Q: The target is acylphosphatase (acyP) from Lacticaseibacillus paracasei: MVKLAKQIVVRGRVQGVGFRWATKMIADNLDISGTIENRSDGSVFIQAAGEPLNLAKFVAKVKAGPNPYANVSTYEEQPLEDVPNFRGFQVTG

The starting binder is a nanobody, numbered sequentially along its chain: QVQLVESGGGVVQPGRSLRLSCAASGFTFSRMDMGWYRQAPGKQRELVATISDSGGYTNYADSVKGRFTISRDNSKNTMYLQMNSLKPEDTAVYYCAKDFFLGSTTYTDYWGQGTQVTVSS

Backbone model:
């Protein structure tokens, strides 16, 4: 019962294309908790926590673009050490 | 409870302009990416333009780029489509759509009735 958590920043054609809600559907299907929000610099910021295998699947789907209209040109991640008690996966901004 | 109501369509000559509006209710409009789709007779519904929740990021189909401008006023829960230099191939029913539909076909409740745009001489 080991959960991992990550902070993720993606850039590209990621705002205005339904990225956040498509990502939430993926997270819910993989039992990933966390948050996702648009940032003013055009990036999307994600906090994601879950079982290592499911989190890896989640990351792969995010990198590939969670829907046909999104294009992820850069992907950055860092471990999230002080994990909040997330209640499901929520679109916060 | 989600309601999207399109307006502003009509019959115009080629080269003229129309401005469409989409009035939204039943959800937090300012947190949602929004879009315009259109459907011509006998054709599939196609994406025309999208706009981010803040309005800062937009995307356009190649067929309308440079002629159409999407915008939003979050204080009025309204999205707009300014359509300039209209062509007969722009003839379609235009639908506004909530962010969820940009990436999914599973739920159909987030479309408006549509507004007819007819471009003919």

How does it sit?

A: Every structure and outcome here is a computed prediction, not a measurement. The nanobody covers the target's loop from R13 to G18 and the adjoining helix. In CDR1, D33 hydrogen-bonds to the loop's backbone and pairs with target R20, while M32 lies against target W21. CDR2 meets the same loop and reaches target N38 and G42, and CDR3 touches target V17 and W21.

Q: Up, down, or flat: how does the first trial, R31->I with D33->H, affect predicted binding?

A: Down, sharply. Binder R31 only grazes the target, but D33 hydrogen-bonds to the backbone of target G16, V17 and G18 and forms a salt bridge with R20. The variant has no reliable pose. Losing the carboxylate is the likelier cause, though the substitutions are not separated. The starting design remains the parent.

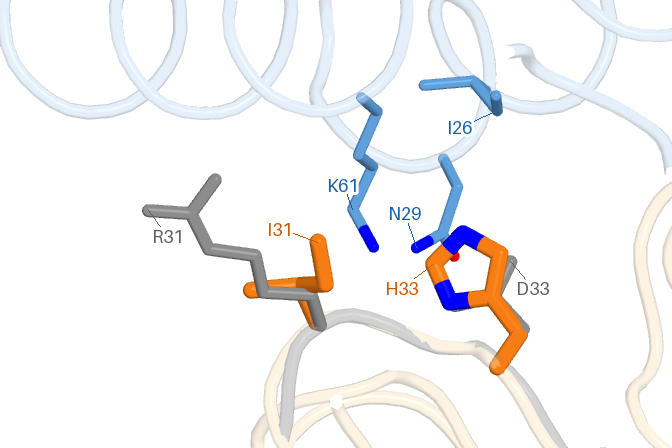
D33->H and R31->I, with the old binder laid onto the new pose, old side chains in gray, new ones in orange, and target I26, N29 and K61 in blue. Each close-up shows one of several predicted models, with close polar atoms joined by dashes; a bond that most other predictions lack is treated as absent in the text.

Q: Does T50->Y in CDR2 improve predicted binding?

A: No, it makes it much worse. Binder T50 hydrogen-bonds to the backbone of target G16, and with tyrosine the nanobody cannot be placed confidently. The ring probably needs more room than the loop allows.

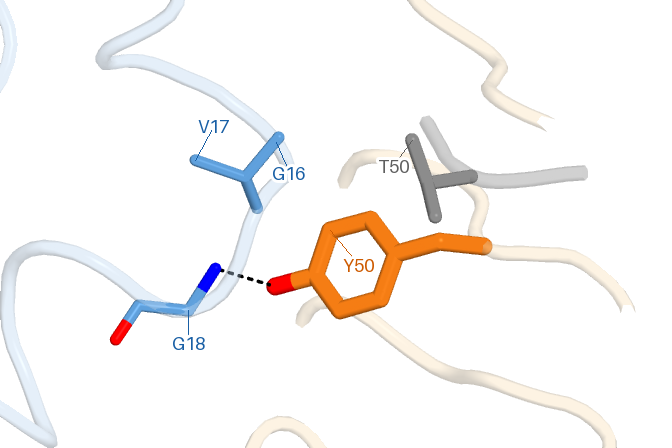
T50->Y beside target G16, V17 and G18.

Q: Should I prioritize D33->I with T50->G?

A: No, predicted binding falls steeply. Isoleucine cannot pair with target R20, and neither new residue has a side chain that can hydrogen-bond to the loop. No convincing pose emerges, and either substitution could be responsible.

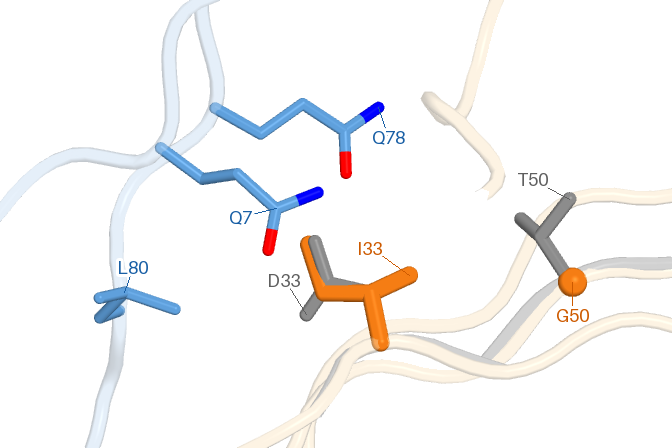
D33->I and T50->G, with the old binder laid onto the new pose, near target Q7, Q78 and L80.

Q: Up, down, or flat for M32->F with T50->S?

A: Up, in the prediction, and this variant becomes the parent. Binder F32 rests against target W21 as methionine does, and S50 keeps the hydrogen bond to target G16. An aromatic ring may fit the tryptophan better, and serine may sit more easily without threonine's methyl group, but the trial cannot apportion the gain.

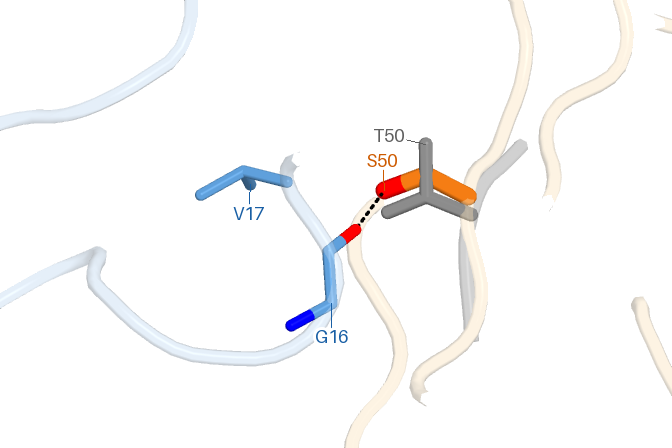
T50->S beside target G16 and V17.

Q: Does S50->L improve binding?

A: No, it is predicted to be far worse. Leucine lacks the hydroxyl that bonds to target G16, and the pose becomes uncertain. Its branched bulk may also crowd the loop.

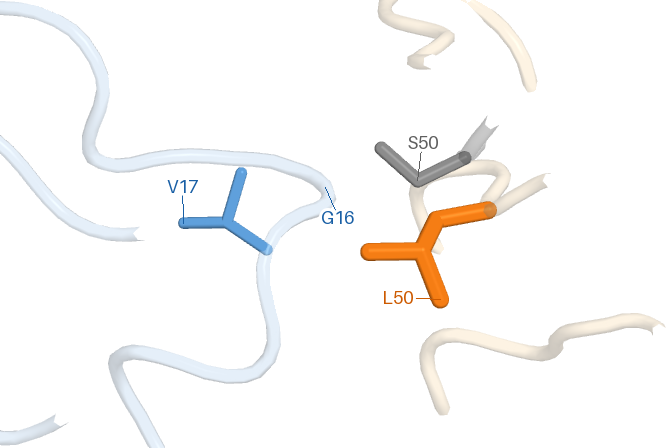
S50->L with target G16 and V17.

Q: Should I prioritize F32->T with S50->T?

A: No, expected binding drops heavily. The parent's contacts with target W21 and G16 give way to an unreliable pose. Since the starting design docks with T50, suspicion falls on binder position 32, where threonine may be too small to cover the tryptophan, though that substitution is not tested alone.

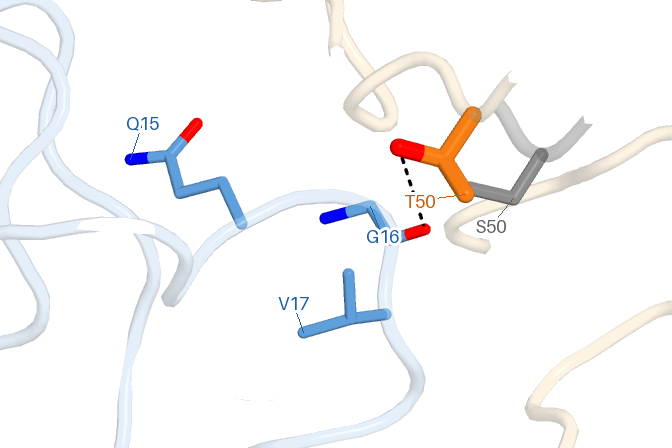
S50->T with target Q15, G16 and V17.

Q: Which way does predicted binding move with S50->T and N59->R?

A: Far down. In the parent, S50 bonds to target G16 and N59 lies against target R13; the variant has no trustworthy placement. Setting one arginine beside another could cause repulsion, although the threonine may contribute too.

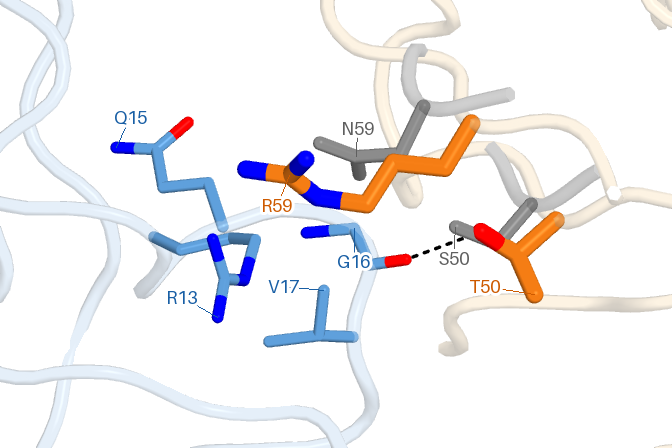
N59->R and S50->T with target R13, Q15, G16 and V17.

Q: Does F100->L in CDR3 improve binding?

A: Yes, predicted binding improves, and L100 joins the parent. Both side chains nestle against target V17 and Y69. Leucine keeps that patch hydrophobic and may fit it more comfortably, but the unchanged partners do not explain the gain.

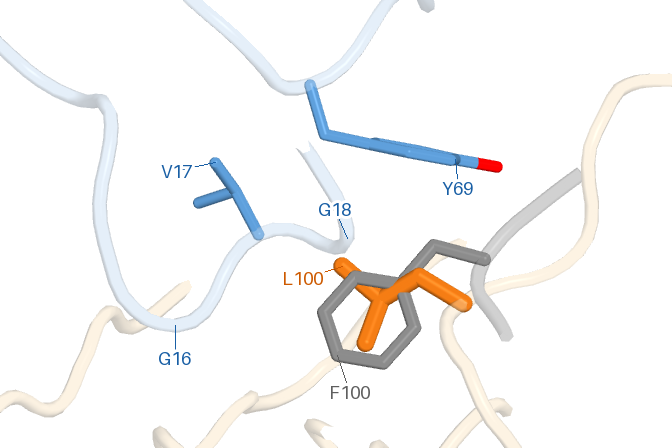
F100->L with target G16, V17, G18 and Y69.

Q: Is D33->E one to prioritize?

A: No, computed binding falls a long way. Binder D33 fits against target G16 and G18, bonds to the loop backbone and pairs with R20. Glutamate keeps the charge yet yields no dependable pose, which suggests that the carboxylate must sit at aspartate's shorter reach.

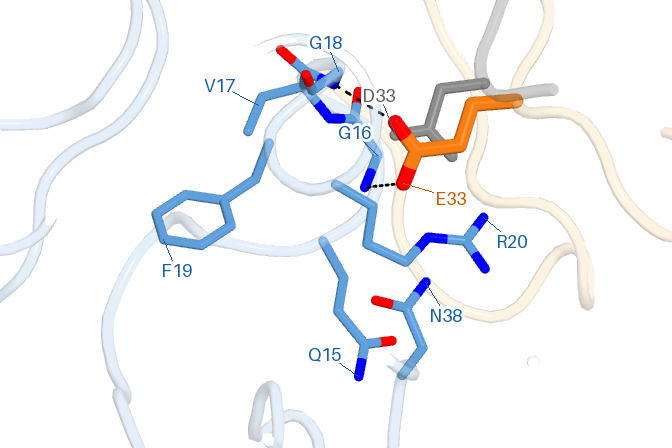
D33->E with target Q15 through R20 and N38.

Q: Up, down, or flat for L102->Y in CDR3?

A: Up, as modelled, so Y102 is carried forward. In the parent, L102 touches target A22 and N67, whereas tyrosine lies against target P68. Aromatic rings often pack well on proline, which may account for the gain. Elsewhere, binder S52 regains contact with target Q15, while binder R31 loses a backbone hydrogen bond to target W21 and binder Y37 stops packing against target Y69.

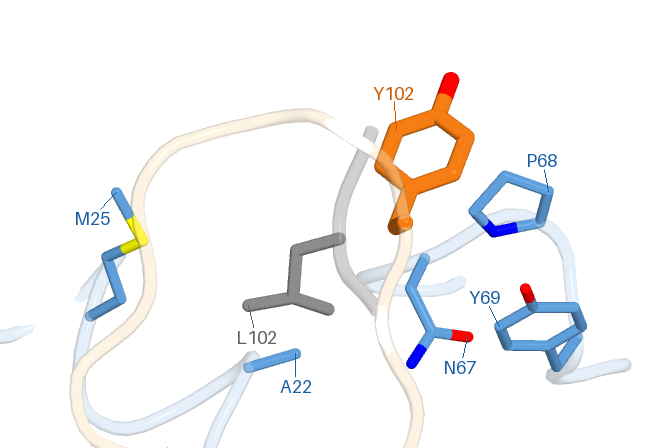
L102->Y with target A22, M25, N67, P68 and Y69.

Q: Does S50->Y improve binding in this parent?

A: No, the prediction is much worse. Serine's bond to target G16 gives way to an unresolved pose. Tyrosine has a hydroxyl too, but presumably holds it too far out to serve.

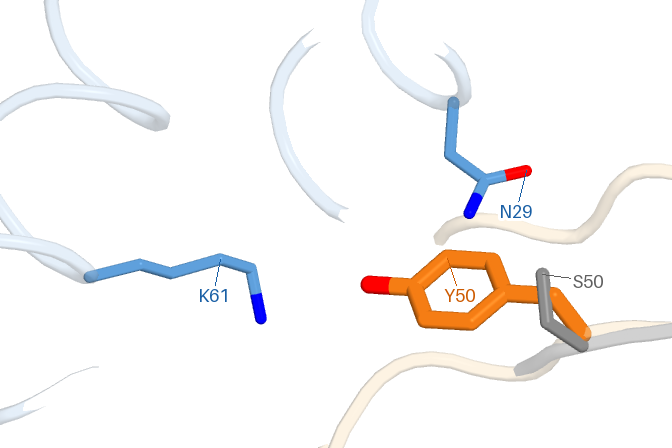
S50->Y, with the old binder laid onto the new pose, near target N29 and K61.

Q: Should I prioritize D99->E in CDR3?

A: No, predicted binding falls sharply. Binder D99 sits against target W21, and with glutamate no credible complex forms. The longer side chain may disturb that packing or the shape of CDR3, but the contact alone does not explain so large a loss.

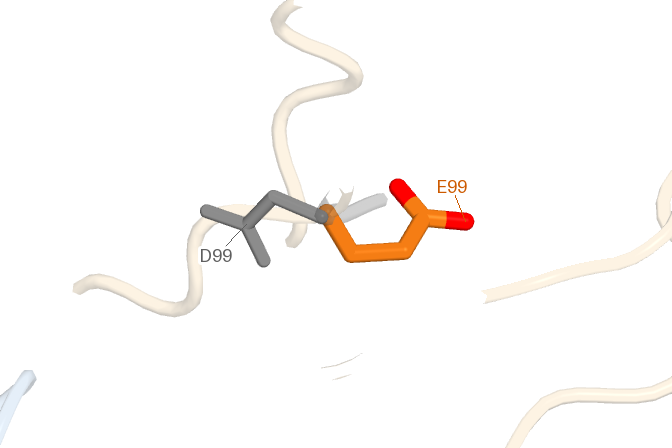
D99->E, with the old binder laid onto the new pose and no target residue close enough to draw.

Q: Up, down, or flat for D53->S in CDR2?

A: Down, by a wide predicted margin. Binder D53 forms a salt bridge with target R20 and a hydrogen bond to target N38. Serine is shorter and uncharged, and the variant's placement is doubtful. The target arginine appears to need this acid as well as binder D33.

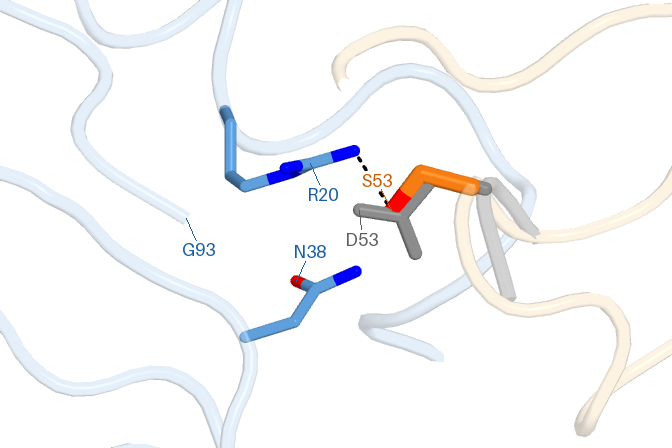
D53->S with target R20, N38 and G93.

Q: Does S50->K improve binding?

A: No, it is expected to be far worse, and the parent stands. With lysine replacing the serine that bonds to target G16, no clear pose remains. As with leucine and tyrosine, size is a plausible cause, here perhaps compounded by burying a charge.

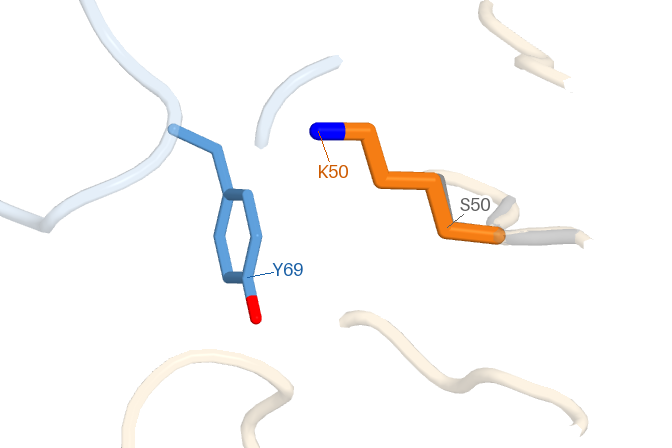
S50->K, with the old binder laid onto the new pose, near target Y69.

Q: Which design ranks highest overall?

A: The one carrying M32->F, T50->S, F100->L and L102->Y: QVQLVESGGGVVQPGRSLRLSCAASGFTFSRFDMGWYRQAPGKQRELVASISDSGGYTNYADSVKGRFTISRDNSKNTMYLQMNSLKPEDTAVYYCAKDLFYGSTTYTDYWGQGTQVTVSS

Its predicted binding is far better than the starting design's, and its interface is modelled with moderate confidence.

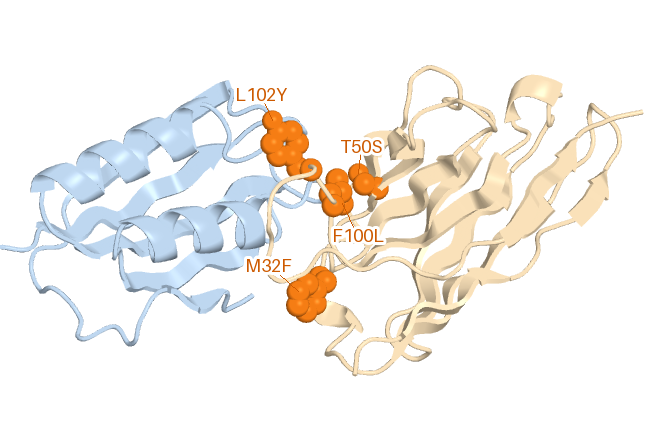
The whole final complex, with the target in pale blue, the binder in pale orange and the side chains that differ from the start as orange spheres.

Q: What does this target want from a binder?

A: The predictions favor short polar side chains at the center: aspartate at binder 33 for the target's G16 to G18 backbone and R20, aspartate at 53 for target R20 and N38, and a small hydroxyl at 50, serine in the best design, for target G16.

Around that center they favor hydrophobic packing, with binder F32 on target W21, L100 on target V17 and Y69, and Y102 on target P68. The benefit of F32 and S50 is seen only as a pair.

They disfavor bulk at binder 50, removing the acid at 53, and lengthening D33 or D99 even to glutamate. On the weaker evidence of paired substitutions, they also argue against a nonacidic residue at 33, threonine at 32, and arginine at 59 facing target R13.